# Shaping a nanobody against ZapA

The target was ZapA, a bacterial cell division protein, here from the FCB group.

Target sequence: MPPVDRRIVKVRILDREYSFASKGEEADAHIREVAHLVDEKMREVGRNARDATPLQAAVLAGLELVDELLRMQRDVSSVEEDISERTNRLTESLGQLFREVETD

The binder was a 116-residue nanobody, numbered sequentially along its chain, as was the target.

Starting nanobody: QVQLVESGGGLVRTGGSLRLSCAASGSIRGIRSMKWYRQAPGLQREWIATISSNGPTYYASSVEGRFTGSRENEETVYLYLNNLEPEDTAVYYCEVVLIVGGNSYWGQGTQVTVSS

Predicted structure:
């Protein structure tokens, strides 16, 4: 049974209106933020794929957004690995130094 | 990790203005948005604004028209508080939301006090 005070936020993507359930003003802002990003991407891919239907533009936009997300995840992992490697090298260098002092 | 520093708070008379700033530093990769909240004594924390990395700024109805958010760069945002009233007295907090992982980080807050 749905709540009595159902909140709806409306957005426009490629000049069509969509409605979403929302839990408050902050959620409204989030939904509008996401819709703005989708709209921008769909317009971008539509410029590169002339005669694309709205569905085709949506699929292309989805592919590009997910590709960007996956690339960002890979980049973050690479930075974390680099930091870890530098820390490990420092630890090994200190360990090596202590061993050399002991064997002298 | 990300560290946030809010600044710009202070004591101001009714009708006055302040500029708050929030600067993020540390291992910053892919900030999606920076948000402003406030908390008055004895009240729950209230969302005020969302400043996304790309797109417009969104405001709570309680401050729309009086407060303006802006972005200086990827890591620094401002909140301009205009036509301040005593009920705007609160500690103002900044939150950073990252694109990857959904992690968020909070600052210590900056006190805004509006006198009659």
């Amino acid at each position: 049974m749905p709540p009595v005070d159902r909140r709806i936020v409306k957005v426009r993507i490629l000049d069509r209106e969509y409605s979403f359930a929302s839990k408050g003003e902050e959620a409204d802002a989030h939904i509008r933020e996401v819709a703005h990003l989708v709209d921008e991407k769909m317009r971008e891919v539509g410029r590169n794929a002339r005669d694309a239907t709205p569905l085709q533009a949506a699929v292309l936009a989805g592919l590009e957004l997910v590709d960007e997300l996956l690339r960002m995840q890979r980049d973050v992992s690479s930075v974390e690995e680099d930091i870890s490697e530098r820390t490990n090298r420092l630890t090994e260098s200190l360990g090596q130094l202590f061993r050399e002092v002991e064997t002298d | 990790q990300v560290q946030l520093v809010e600044s710009g708070g202070g004591l101001v008379r009714t009708g006055g203005s302040l500029r708050l700033s929030c600067a993020a530093s540390g291992s910053i990769r892919g900030i999606r948005s920076m948000k402003w909240y406030r908390q008055a004594p004895g009240l729950q924390r209230e969302w005020i604004a969302t400043i996304s990395s790309n797109g417009p700024t969104y405001y709570a109805s309680s401050v729309e028209g009086r407060f303006t958010g802006s972005r200086e760069n990827e890591e620094t945002v401002y909140l301009y508080l205009n036509n301040l009233e005593p009920e705007d007295t609160a500690v103002y907090y900044c939150e950073v939301v990252l694109i990857v992982g959904g992690n968020s980080y909070w600052g210590q807050g900056t006190q805004v006090t509006v006198s009659s």

The site was helical and acidic, spanning target residues E25 to E40 and L65 to E80. Structures and binding effects alike were evaluated in silico, not measured. Each step made replacements in the incumbent, the best binder so far, and was compared with it.

## Step 1: R32E+S33H+G55K

Binder R32 formed a salt bridge with target E33, while binder S33 and G55 grazed target E33 and H36, respectively. The variant was predicted to be strongly affinity-lowering and was dropped. It had no reliable pose; an acid facing target E33 may have been repelled.

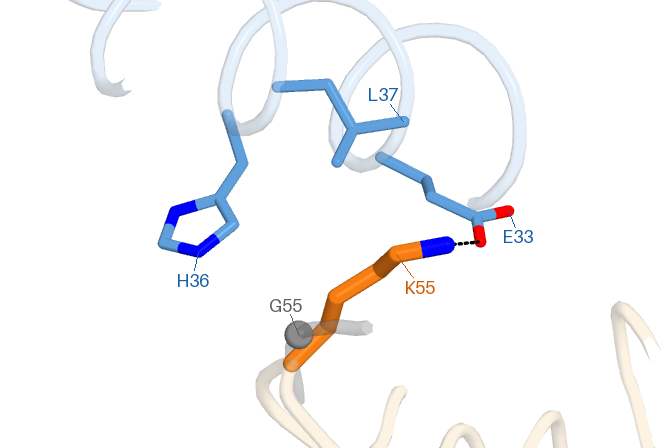
G55K near target E33, H36 and L37, with the old side chain gray, the new one orange and target residues blue. The close-ups each come from a single predicted structure, whose polar contacts are dashed; some don't hold up in repeat predictions, and the text doesn't count them.

## Step 2: K35R+N54H+Y58A

Binder K35 paired with target E26, N54 hydrogen-bonded to target E40, and Y58 lay against target A29, R32 and E33. For this variant, the modelled interface bound worse, so the incumbent stayed. Its placement was uncertain, but losing the tyrosine ring plausibly cost packing.

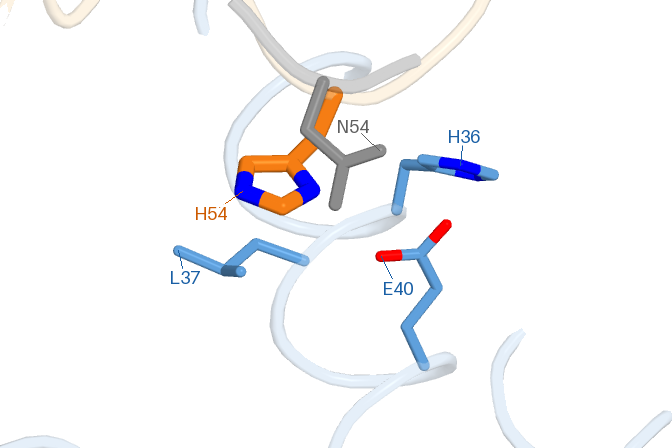
N54H near target H36, L37 and E40.

## Step 3: L98F+V100F

In CDR3, L98 had no stable contact and V100 rested on target M72 and Q73. The computation gave essentially unaltered binding, and neither replacement was kept. Binder F100 additionally reached target L69, to no evident benefit, while F98 found no partner.

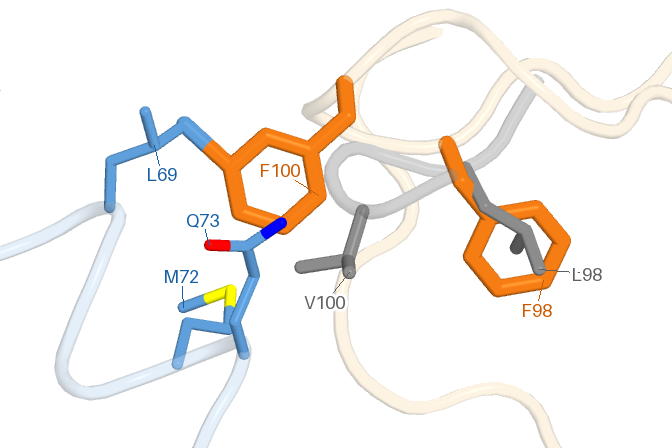
V100F and L98F, with target L69, M72 and Q73.

## Step 4: R29W+S33N+Y58W

Binder R29 lay on target V76, S33 grazed target E33, and Y58 covered target A29, R32 and E33. Following these replacements, predicted binding was sharply reduced, and they were discarded. Without a dependable pose, the cause remained unclear.

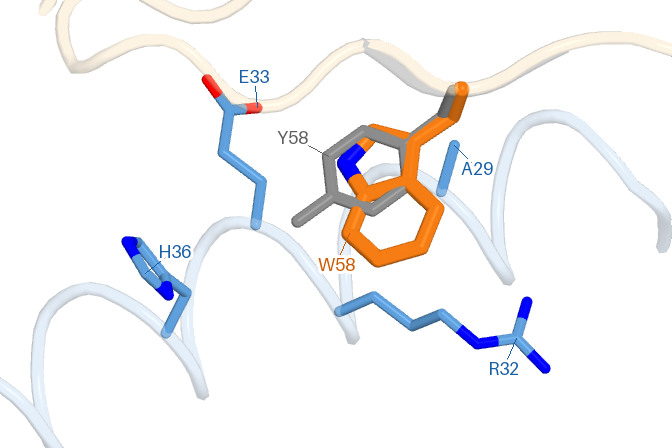
Y58W laid onto the earlier pose, with target A29, R32, E33 and H36.

## Step 5: I99K+V100F+G102L

Binder I99 touched target M72, V100 touched target M72 and Q73, and G102 had no stable contact. The variant was predicted to be affinity-enhancing and became the incumbent.

Binder K99 formed a salt bridge with target E68, F100 packed against target L65, E68, L69 and M72, and L102 covered target L69, M72 and Q73. Elsewhere, binder S33 gained a hydrogen bond to target E33, and a like-charge approach between binder E95 and target E26 disappeared. Burying a hydrophobic patch while pairing its neighboring acid probably helped, though no single replacement could be credited.

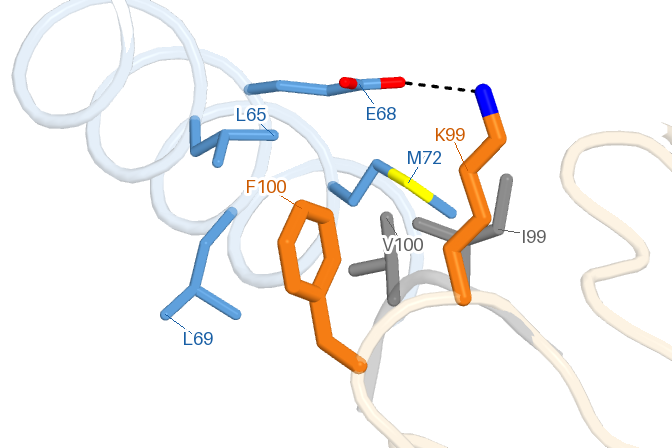
V100F and I99K with target L65, E68, L69 and M72, the old binder laid onto the new pose.

## Step 6: N54S+N103R

Binder N54 now had a backbone hydrogen bond with target H36, and N103 had no steady partner. For this variant, the modelled interface bound better, and both replacements were carried forward. Binder S54 hydrogen-bonded to target E40, G55 took over the bond to target H36, and R103 formed a salt bridge with target E80. Engaging two more acids was a likely reason.

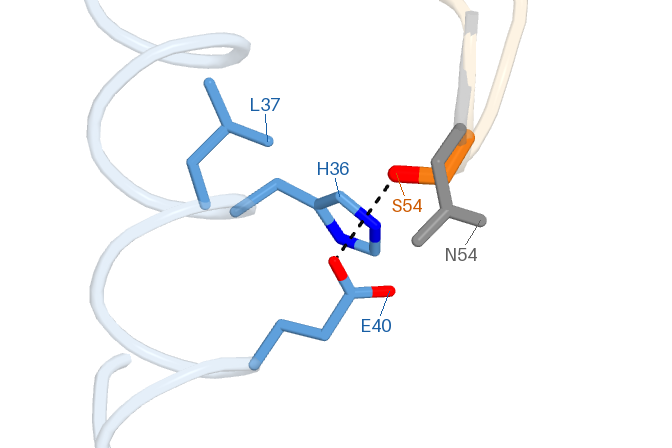
N54S near target H36, L37 and E40.

## Step 7: G30Y+R32F+Y58W

Binder G30 grazed target M72, R32 contacted target L37 and paired with E33, and Y58 lay on target A29, R32 and E33. Computed binding was about the same, so the incumbent stayed.

Binder Y30 packed on target M72, D75 and V76 and hydrogen-bonded to D75, while F32 and W58 retained their predecessors' packing. These gains may have been offset by losing the salt bridge at position 32 and the CDR2 bonds to target H36 and E40.

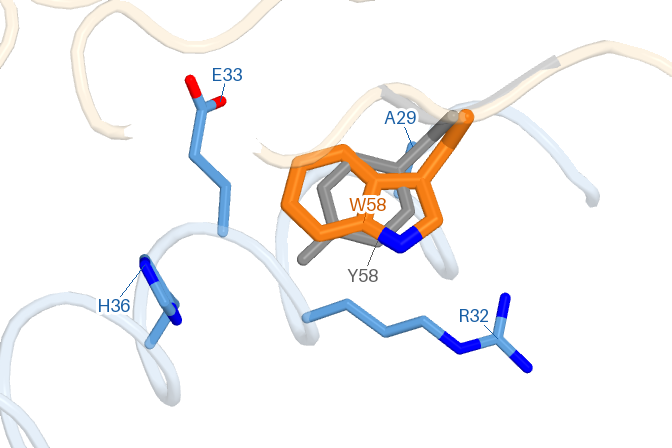
Y58W with target A29, R32, E33 and H36.

## Step 8: R32F+S54N

Binder R32 contacted target E33 and L37, and S54 bonded to target E40. Following these replacements, predicted binding was essentially unaltered, and neither was adopted. Binder F32 packed on the same residues, and N54 made a backbone hydrogen bond with target H36. Neither the salt bridge at 32 nor the bond to target E40 seemed indispensable.

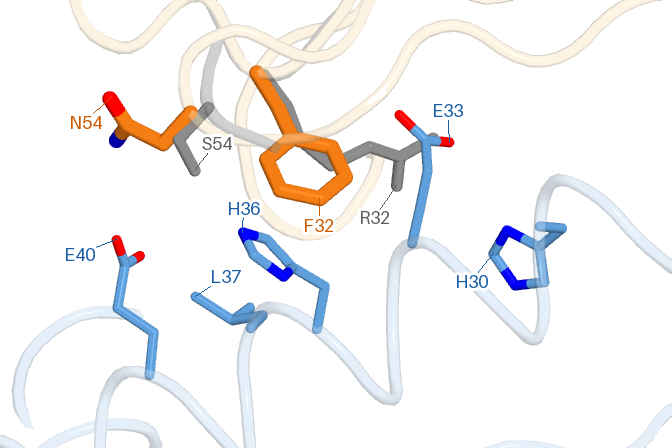
R32F and S54N with target H30, E33, H36, L37 and E40.

## Step 9: T50V+Y58K+F100I

Binder T50 grazed target A29 and E33, Y58 lay against that helix, and F100 covered the patch around target L69. The variant was predicted to be strongly affinity-lowering and was rejected. No trustworthy pose emerged, but removing two aromatic rings plausibly weakened both halves of the interface.

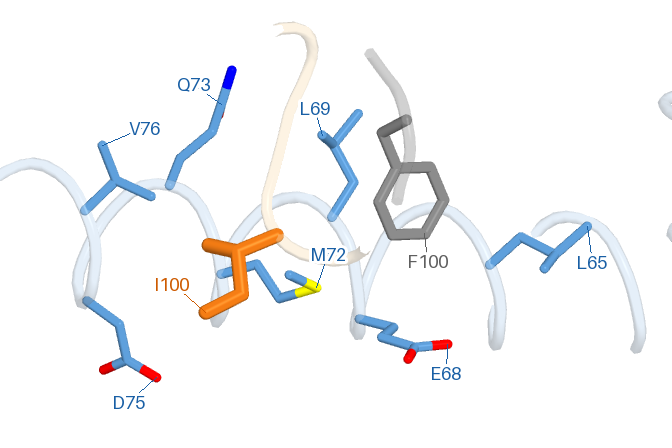
F100I laid onto the earlier pose, with target L65, L69, M72 and their neighbors.

## Step 10: S33G+S54Q

Binder S33 and S54 hydrogen-bonded to target E33 and E40, respectively. For this variant, the modelled interface bound worse, so both serines stayed. Binder G33 made no stable contact and Q54 only brushed target H36 and L37, suggesting that the uncompensated loss of both bonds was costly.

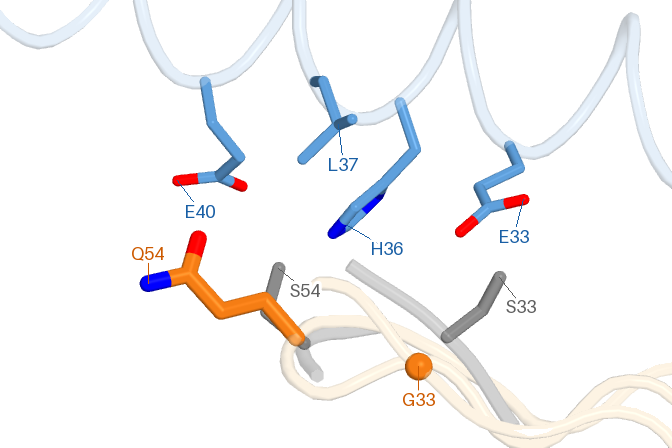
S54Q and S33G with target E33, H36, L37 and E40.

## Step 11: R29Q+T50N+G55L

Binder R29 grazed target M72, T50 grazed target A29 and E33, and G55 had a backbone bond to target H36. The computation gave weaker binding, and the variant was dropped. Binder Q29 still only brushed target M72, N50 hydrogen-bonded to target E33, and L55 packed on target E33 and H36. Losing the binder's K35 salt bridge and S52 hydrogen bond may have outweighed these additions.

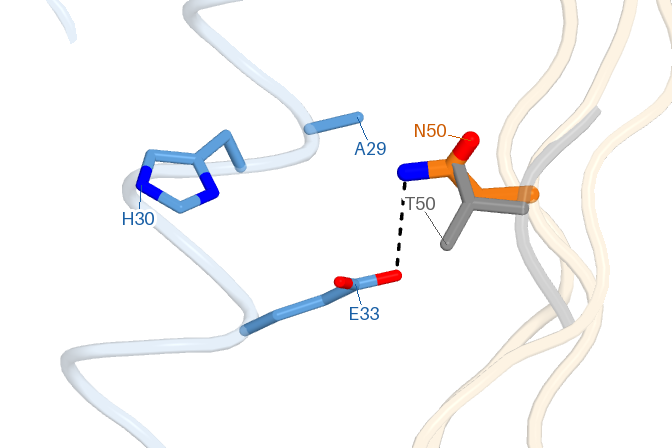
T50N with target A29, H30 and E33.

## Step 12: T50F+S54N+P56Q

Binder T50 lightly touched target A29 and E33, S54 bonded to target E40, and P56 grazed target H36. Following these replacements, predicted binding was greatly reduced, and the incumbent stood. Binder F50 packed on target E33, and N54 and Q56 engaged target H36, but binder R32 lost its hold on target E33 and L37. The bulky ring may have crowded this region.

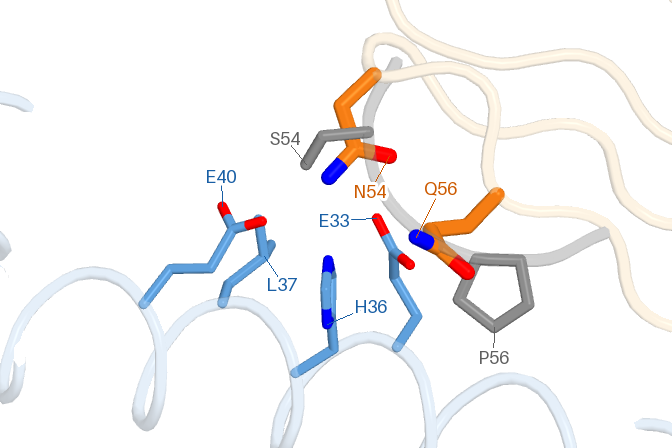
S54N and P56Q with target E33, H36, L37 and E40.

## Step 13: S33Y+S54T+F100D

Binder S33 and S54 bonded to target E33 and E40, and F100 sat on the hydrophobic patch. The variant was predicted to be strongly affinity-lowering and was discarded. Its pose was unreliable, though aspartate would be expected to suit neither the target's leucines nor its nearby E68.

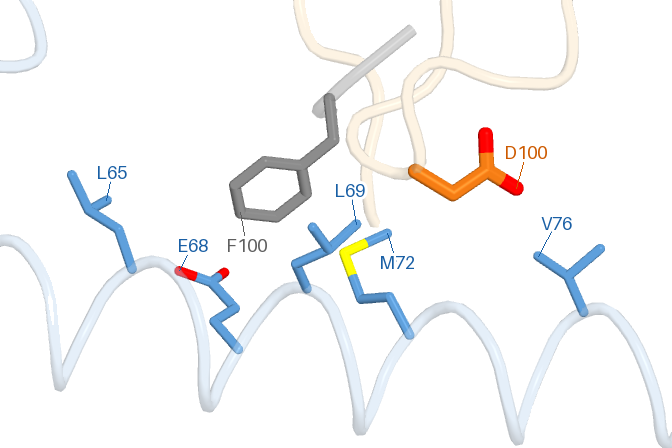
F100D laid onto the earlier pose, with target L65, E68, L69, M72 and V76.

## Step 14: G55V+F100D+R103H

Binder G55 bonded to target H36, F100 covered the patch, and R103 paired with target E80. For this variant, the modelled interface bound far worse, and nothing was kept. Binder V55 packed on target H36, but D100 merely skimmed target L69, M72 and Q73, and H103 had no steady partner. CDR3 had apparently lost both packing and charge complementarity.

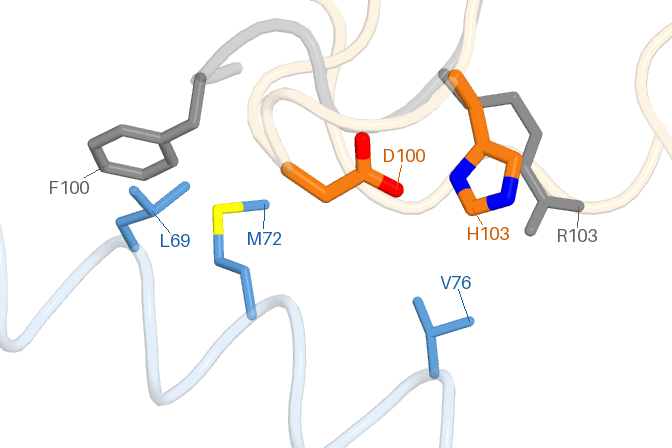
F100D and R103H with target L69, M72 and V76, the old binder laid onto the new pose.

## Step 15: R32F+S54N+F100V

Binder R32 contacted target E33 and L37, S54 bonded to target E40, and F100 packed on target L65, E68, L69 and M72. Computed binding was weaker, so the incumbent remained.

Binder V100 reached only target M72 and Q73, and L102 lost target L69 and M72. Because step 8 had tested the other two replacements without penalty, this comparison isolated F100V. The ring probably both covered the patch and helped seat the neighboring leucine.

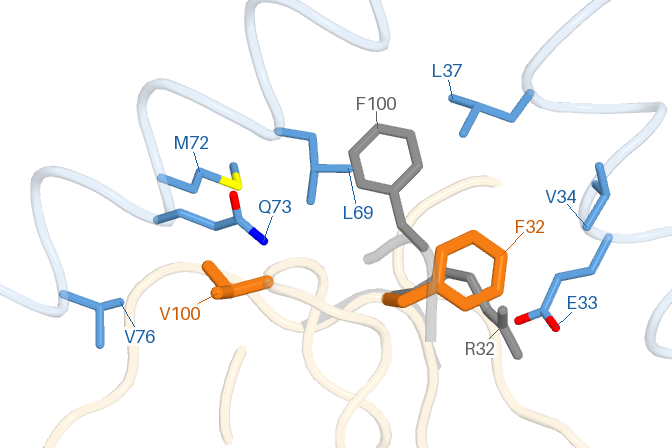
F100V and R32F with target E33, L37, L69, M72 and their neighbors, the old binder laid onto the new pose.

## Step 16: G30Y+R32F+S53W

Binder G30 grazed target M72, R32 contacted target E33 and L37, and S53 had no stable contact. Following these replacements, predicted binding was enhanced, and the variant became the incumbent.

Binder Y30 packed on target M72, D75 and V76 and hydrogen-bonded to D75, which also paired with binder R29. Binder F32 lay on target E33 and L37, while W53 had no steady partner. Step 7 had shown similar contacts with Y58W in place of S53W, so the contacts did not explain the different outcomes.

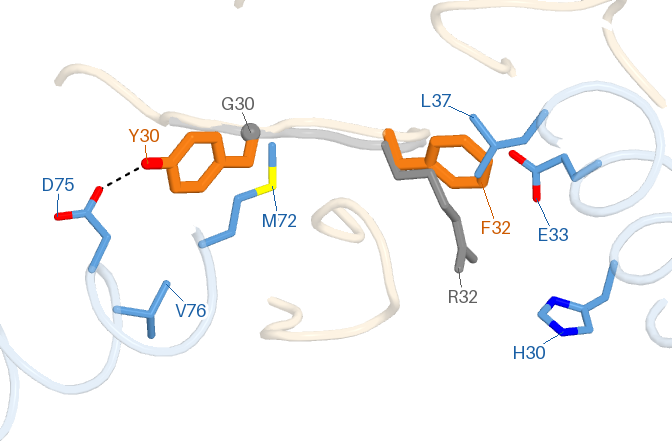
R32F and G30Y with target H30, E33, L37, M72, D75 and V76.

## Step 17: I28T+T57V+L98F

None of binder I28, T57 and L98 had a stable target contact. The variant was predicted to be affinity-lowering and was dropped. The new residues made none either, but binder Y30 lost its packing on target V76, perhaps through an indirect change in loop shape.

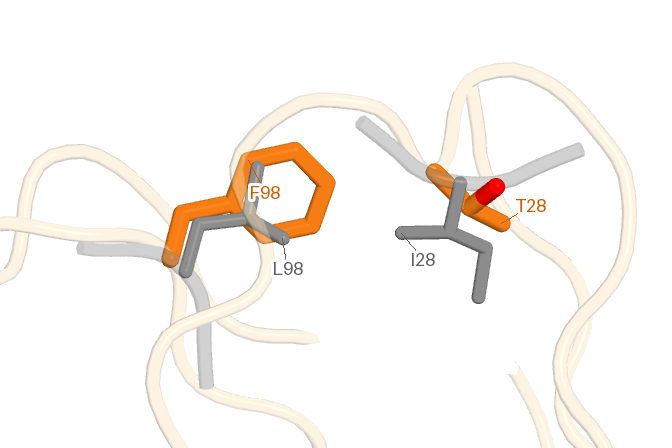
L98F and I28T, with no target residue close enough to be drawn.

## The resulting design

The best design came from step 16 and carried G30Y+R32F+S53W+N54S+I99K+V100F+G102L+N103R. It was predicted to bind far better than the start, with moderate confidence in the modelled interface.

Final nanobody: QVQLVESGGGLVRTGGSLRLSCAASGSIRYIFSMKWYRQAPGLQREWIATISWSGPTYYASSVEGRFTGSRENEETVYLYLNNLEPEDTAVYYCEVVLKFGLRSYWGQGTQVTVSS

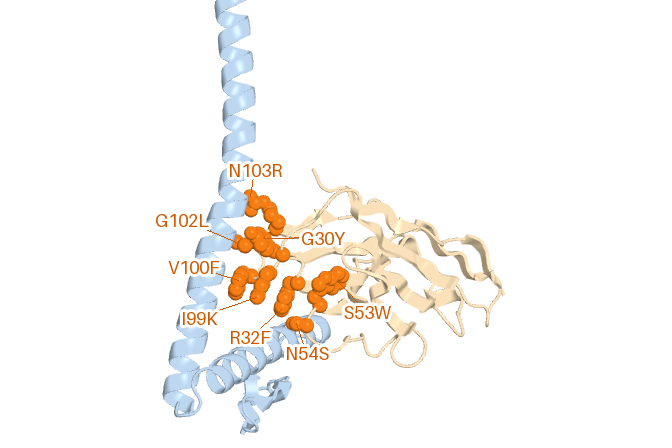
The whole final complex, with the target pale blue, the binder pale orange and side chains differing from the start as orange spheres.

## What the predictions favored

At the target's L65, L69 and M72 patch, the predictions favored phenylalanine at binder position 100 together with leucine at 102. The surrounding acids suited positive partners: binder K99 for target E68, R103 for target E80, and R29 for target D75, beside the tyrosine at binder position 30.

On the other helix, binder K35, Y37, W47 and S61 held target E25 and E26, while Y58 supplied an aromatic face over target A29, R32 and E33. Small hydroxyl side chains at binder 33 and 52 bonded to target E33. Binder position 32 accepted arginine or phenylalanine, and 54 serine or asparagine.

The predictions disfavored shrinking F100 and, less certainly because replacements came in groups, acids at binder 32 or 100, loss of the ring at 58, and changes to S33, T50 or G55.